# Mutational analysis of a minibinder against Gila monster phospholipase A2

The target was phospholipase A2 (isozymes PA3A/PA3B/PA5) from Heloderma suspectum: GAFIMPGTLWCGAGNAASDYSQLGTEKDTDMCCRDHDHCENWISALEYKHGMRNYYPSTISHCDCDNQFRSCLMKLKDGTADYVGQTYFNVLKIPCFELEEGEGCVDWNFWLECTESKIMPVAKLVSAAPYQAQAETQSGEGR

The starting design was an 80-residue minibinder: GPRGSEADIILSKIFDLIFDNSPDIDKDRVREVLAQAQKLHKKIKRIAADDAKRNGLSEEQKKQVINFGKLIKRVEAKLN

The site centred on target residues Arg53 to Thr59. The binder's second and third helices surrounded target Tyr55, its first helix lay against target Phe3, Tyr83, Val91 and Leu92, and its N-terminal loop reached target His36 and Thr59.

All structures and outcomes described here were computed from a model, and none was verified by measurement. Each design was made from, and compared with, the best design so far, termed the template.

## 1. Positions 8, 51 and 61

Mutating aspartate 8 to glutamine, aspartate 51 to tryptophan and glutamine 61 to tryptophan was predicted to reduce affinity greatly. In the template, Asp8 hydrogen-bonded to target Ser58 and Thr59, Asp51 formed a salt bridge with target Arg53, and Gln61 bonded to that arginine's backbone. The variant could not be placed reliably on the target, so blaming the loss of these polar contacts remained an inference.

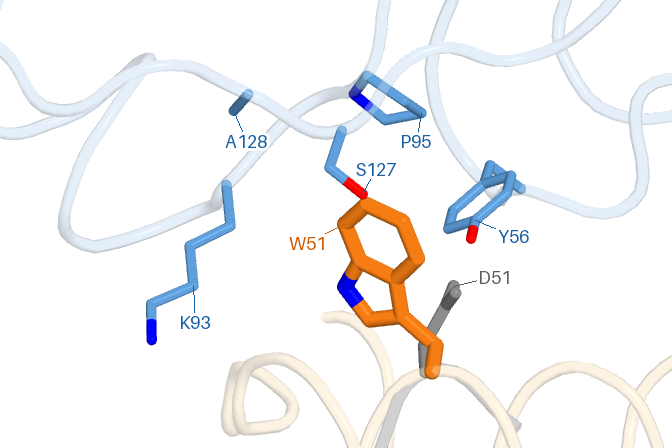
Aspartate 51 to tryptophan, with the old binder overlaid on the new pose, showing the old side chain in gray, the new in orange, and target Tyr56, Lys93 and Pro95 in blue. Here and below, any dashes link polar atoms that lie close in one sampled model; only those that persist from model to model count as bonds in the text.

## 2. Positions 12 and 55

With serine 12 to alanine and asparagine 55 to leucine, the design was modelled to be as good a binder as the template, which was retained. Ala12 lost serine's hydrogen bond to the backbone of target Phe3 but still rested against that residue, while Leu55 met target Tyr48. The bond appeared dispensable.

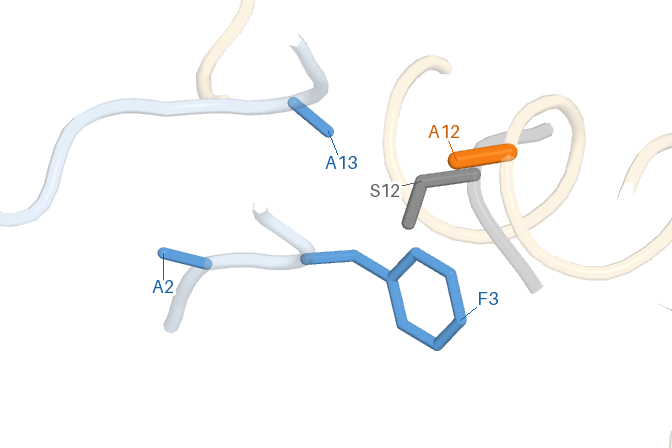
Serine 12 to alanine, beside target Ala2, Phe3 and Ala13.

## 3. Positions 3, 19 and 61

The design carrying arginine 3 to leucine, phenylalanine 19 to valine and glutamine 61 to phenylalanine was predicted to bind far less tightly than the template. Leu3 forfeited hydrogen bonds to target Gly14, His36, Thr59, Ser61 and Tyr88, and Val19 no longer reached target Val91. Phe61 touched more of the target but lost the bond to its Arg53 backbone. The added nonpolar contact apparently could not repay these losses.

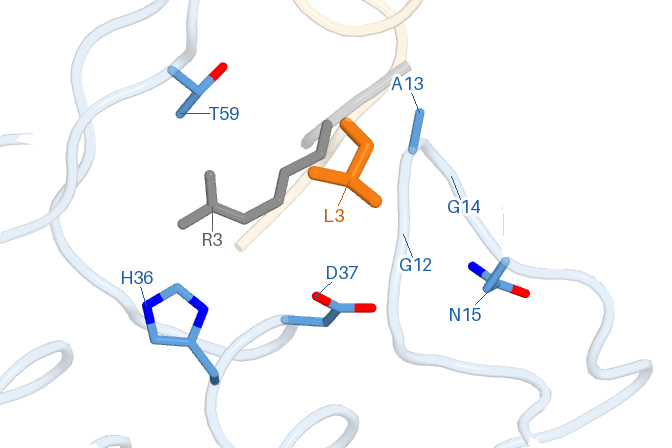
Arginine 3 to leucine, near target Ala13, Gly14, His36 and Thr59.

## 4. Positions 8 and 18

With aspartate 8 to leucine and isoleucine 18 to tyrosine included, the binder was expected to underperform the template. Leu8 kept the backbone bond to target Pro57, but its side chain could not accept hydrogen bonds from target Ser58 and Thr59. This probably outweighed the closer contact of Tyr18 with target Val91, although the mutations were not separated.

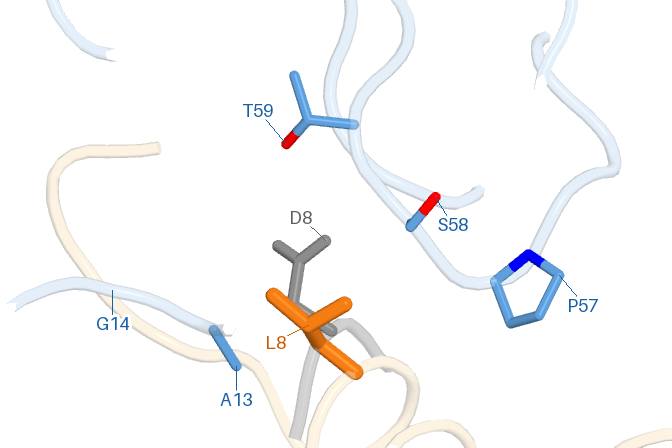
Aspartate 8 to leucine, with target Pro57, Ser58 and Thr59.

## 5. Positions 12, 50 and 63

Together, serine 12 to alanine, aspartate 50 to arginine and lysine 63 to glutamate made predicted binding slightly better, and this design became the template. Ala12 stayed against target Phe3, now joined by binder Lys13. Glu63, like the lysine, only grazed target Ser127, and Arg50 brought a like charge near target Arg53. These contacts did not clearly explain the gain.

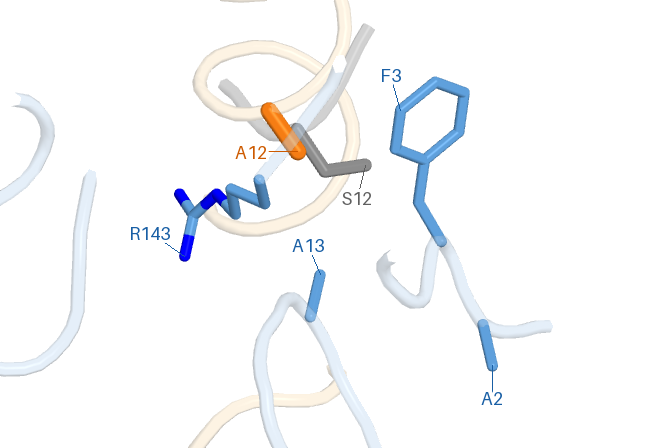
Serine 12 to alanine, with target Ala2, Phe3, Ala13 and Arg143.

## 6. Positions 3, 60 and 64

Mutating arginine 3 to histidine, glutamate 60 to leucine and glutamine 64 to methionine was computed to be affinity-neutral, so the template stood. His3 preserved the backbone bond to target Gly14, and Leu60 touched target Val126 as well as Leu125. Met64 exchanged hydrogen bonds to target Asn54 and Tyr55 for packing against target Ile60 and Pro95, possibly an even trade.

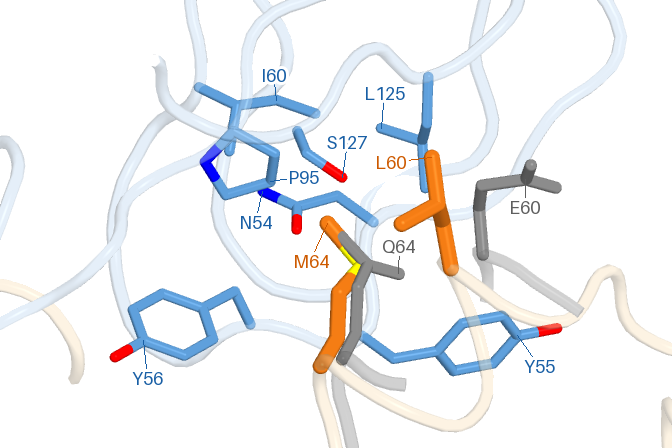
Glutamine 64 to methionine and glutamate 60 to leucine, near target Asn54, Tyr55, Tyr56 and Leu125.

## 7. Positions 14 and 19

Isoleucine 14 to valine with phenylalanine 19 to methionine gave a better predicted binder than the template, and both mutations were carried forward. Position 14 made no stable target contact before or after. Whereas Phe19 had rested on target Val91, Met19 only brushed it and target Tyr83. Binder Ile9 regained contact with target Ala2, but the cause of the improvement remained unclear.

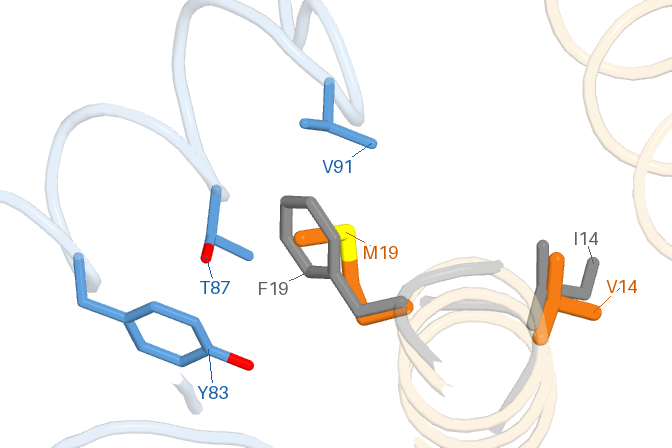
Phenylalanine 19 to methionine and isoleucine 14 to valine, with target Tyr83, Thr87 and Val91.

## 8. Positions 54, 55 and 60

The design carrying arginine 54 to threonine, asparagine 55 to leucine and glutamate 60 to leucine was predicted to bind about as tightly as the template and was set aside. Thr54 lost a bond to the backbone of target Trp111 but still touched target Leu112. The leucines added contacts with target Tyr48 and Val126, which may have compensated.

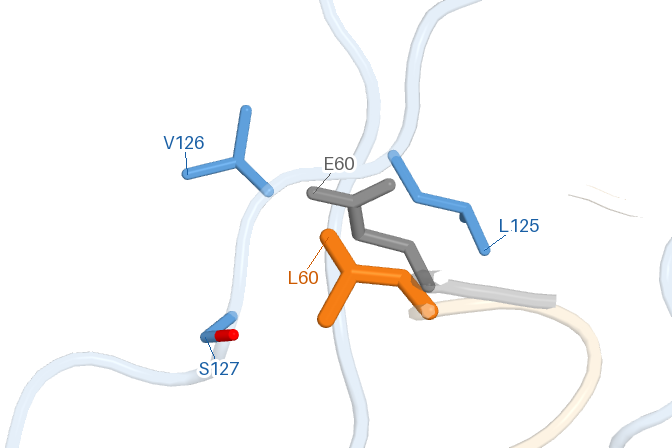
Glutamate 60 to leucine, beside target Leu125, Val126 and Ser127.

## 9. Positions 16, 55 and 60

With aspartate 16 to alanine, asparagine 55 to leucine and glutamate 60 to leucine, the binder was expected to track the template closely, and did not replace it. Ala16 maintained the contact with target Phe3, and Leu60 again reached target Val126. Leu55 this time met target Trp108, suggesting that it had no fixed partner.

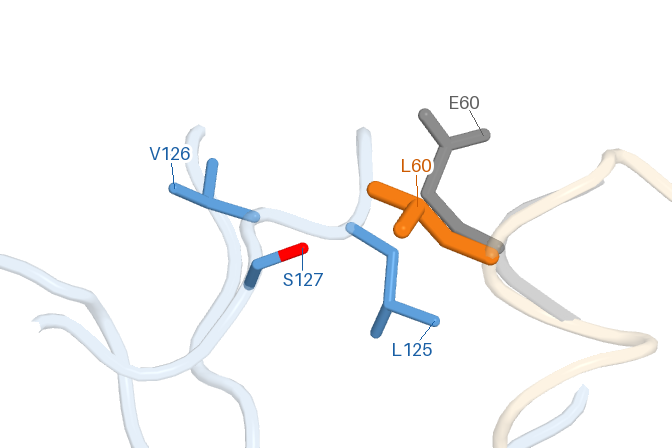
Glutamate 60 to leucine, facing target Leu125 to Ser127.

## 10. Positions 9, 11 and 43

Isoleucine 9 to methionine, leucine 11 to methionine and lysine 43 to phenylalanine made no appreciable difference to predicted binding, and the template was kept. Met9 spread onto target Gly1 and Phe3, whereas Met11 lost target Ser58 and Leu92. Phe43 lay on target Leu46, as the lysine had. Gains and losses in packing plausibly cancelled.

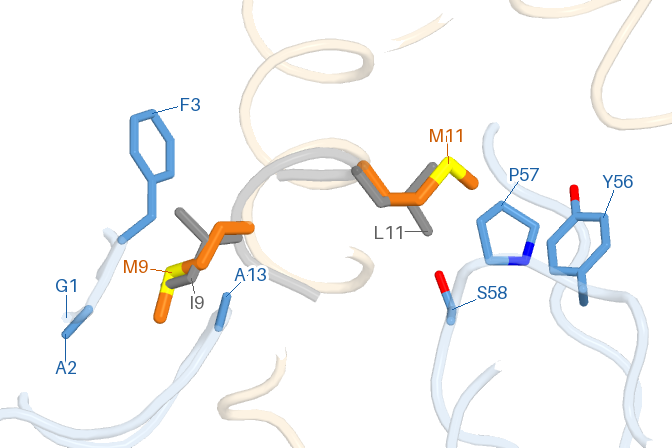
Isoleucine 9 to methionine and leucine 11 to methionine, near target Gly1, Phe3, Tyr56 and Pro57.

## 11. Positions 16 and 60

Mutating aspartate 16 to alanine and glutamate 60 to leucine was affinity-neutral in the model, leaving the template unchanged. The new residues kept their respective target partners, Phe3 and Leu125, so neither contact seemed to need a carboxylate. Comparison with design 9 implied that binder Leu55 had contributed little there.

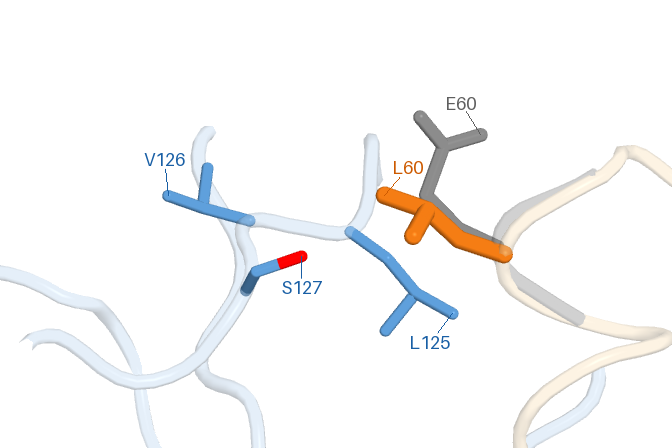
Glutamate 60 to leucine, with target Leu125, Val126 and Ser127.

## 12. Positions 3 and 68

Arginine 3 to tyrosine with phenylalanine 68 to tryptophan gave a worse predicted binder than the template. Tyr3 hydrogen-bonded to target Cys39 and Trp42 in place of target Gly14, His36, Thr59 and Ser61, while Trp68 remained on target Pro57. Either the rearranged polar contacts or the larger ring at position 68 could have been responsible.

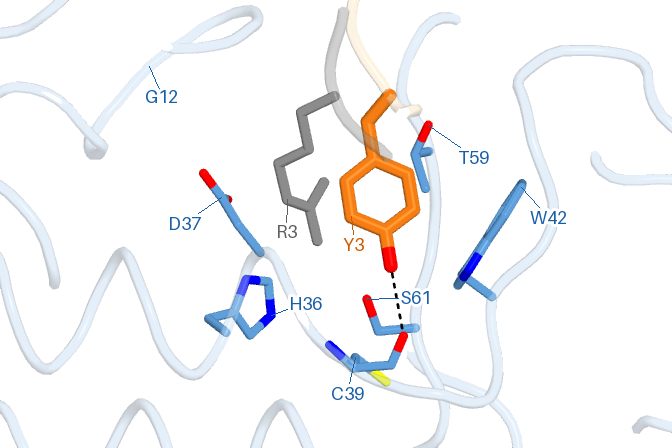
Arginine 3 to tyrosine, among target His36, Asp37, Cys39, Trp42 and Thr59.

## 13. Positions 2 and 9

The design carrying proline 2 to isoleucine and isoleucine 9 to histidine was computed to bind about as tightly as the template, which stayed in place. Ile2 left target Trp42 and Thr59 and formed backbone bonds with target Gly12 and Gly14. His9 traded target Ala2 and Ala13 for Gly1 and Phe3. The binder's N-terminal loop thus seemed to allow more than one arrangement.

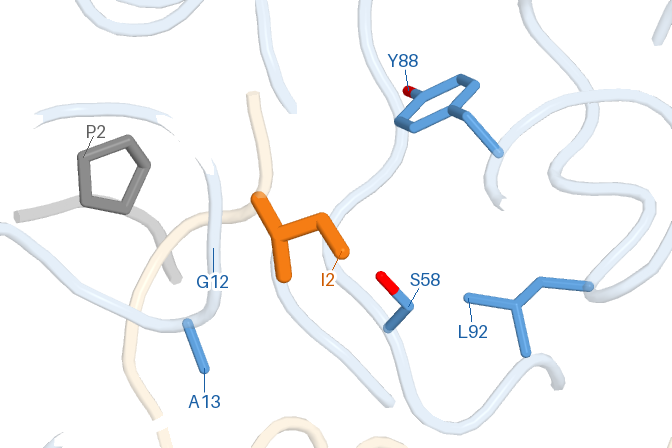
Proline 2 to isoleucine, with the old binder overlaid on the new pose, near target Gly12, Ala13 and Tyr88.

## 14. Positions 48, 54 and 63

With alanine 48 to leucine, arginine 54 to phenylalanine and glutamate 63 to arginine, the binder was expected to perform much like the template and was not adopted. Leu48 stayed on target Tyr55, and Phe54 lay against target Leu112 and Glu113. Hydrogen bonds from positions 54 and 63 to target Trp111 and Ser127 disappeared, suggesting that neither was essential.

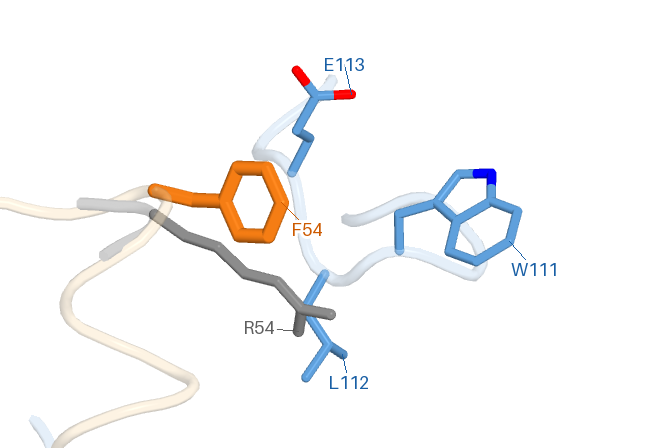
Arginine 54 to phenylalanine, beside target Trp111, Leu112 and Glu113.

## 15. Positions 15, 55 and 60

Phenylalanine 15 to glycine, asparagine 55 to leucine and glutamate 60 to leucine made predicted binding better, and all three were kept. Gly15 gave up nearly all of the ring's contact with target Tyr83, Thr87, Val91 and Leu92. However, binder Leu11 gained target Ile94, binder Asp16 bonded to target Tyr83, and binder Ile18 settled on target Val91.

Removing the ring may have let the first helix sit closer. The two leucines had appeared in the neutral designs 8 and 9, which was consistent with this reading, but the glycine was never tested alone.

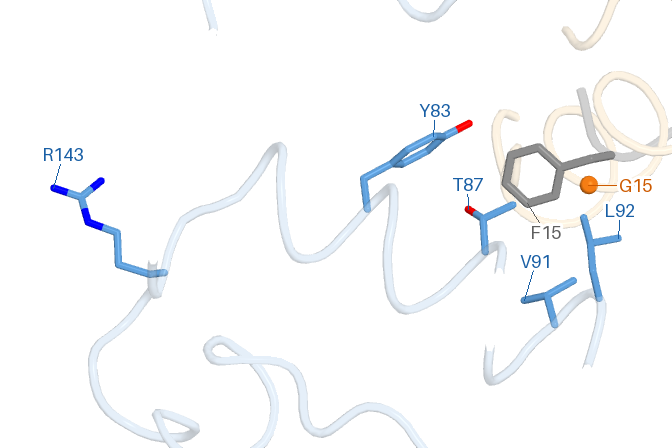
Phenylalanine 15 to glycine, with target Tyr83, Thr87, Val91 and Leu92.

## Requirements of the site

Design 15 was the best overall and was predicted to bind far better than the starting design: GPRGSEADIILAKVGDLIMDNSPDIDKDRVREVLAQAQKLHKKIKRIAARDAKRLGLSELQKEQVINFGKLIKRVEAKLN

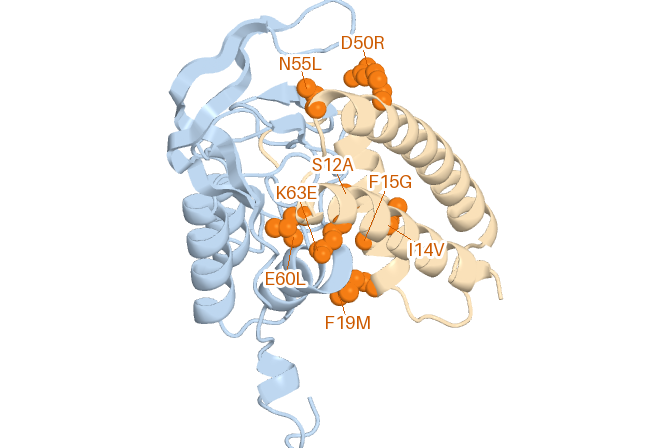
The final complex, with the target in pale blue, the binder in pale orange and side chains that differ from the start as orange spheres.

The predictions favored polar side chains at the centre of the site: binder Asp8 for target Thr59, and binder Asp51 and Gln61 for target Arg53 and Tyr55. Around them, nonpolar binder residues Leu11, Ile44, Ala48, Val65 and Phe68 covered target Tyr55 to Pro57. On the first helix, the favored combination comprised small residues at 12 and 15, valine at 14 and methionine at 19. Binder positions 16, 54, 55, 60, 63 and 64 accepted differing chemistry.

The predictions argued against designs that replaced Asp8, Asp51 or Gln61 with larger or nonpolar residues, put leucine or tyrosine at position 3, or enlarged Phe68, although each change was seen only alongside others. Overall, they favored preserving the central hydrogen bonds and salt bridge, with modest bulk where the first helix met target Thr87 and Leu92.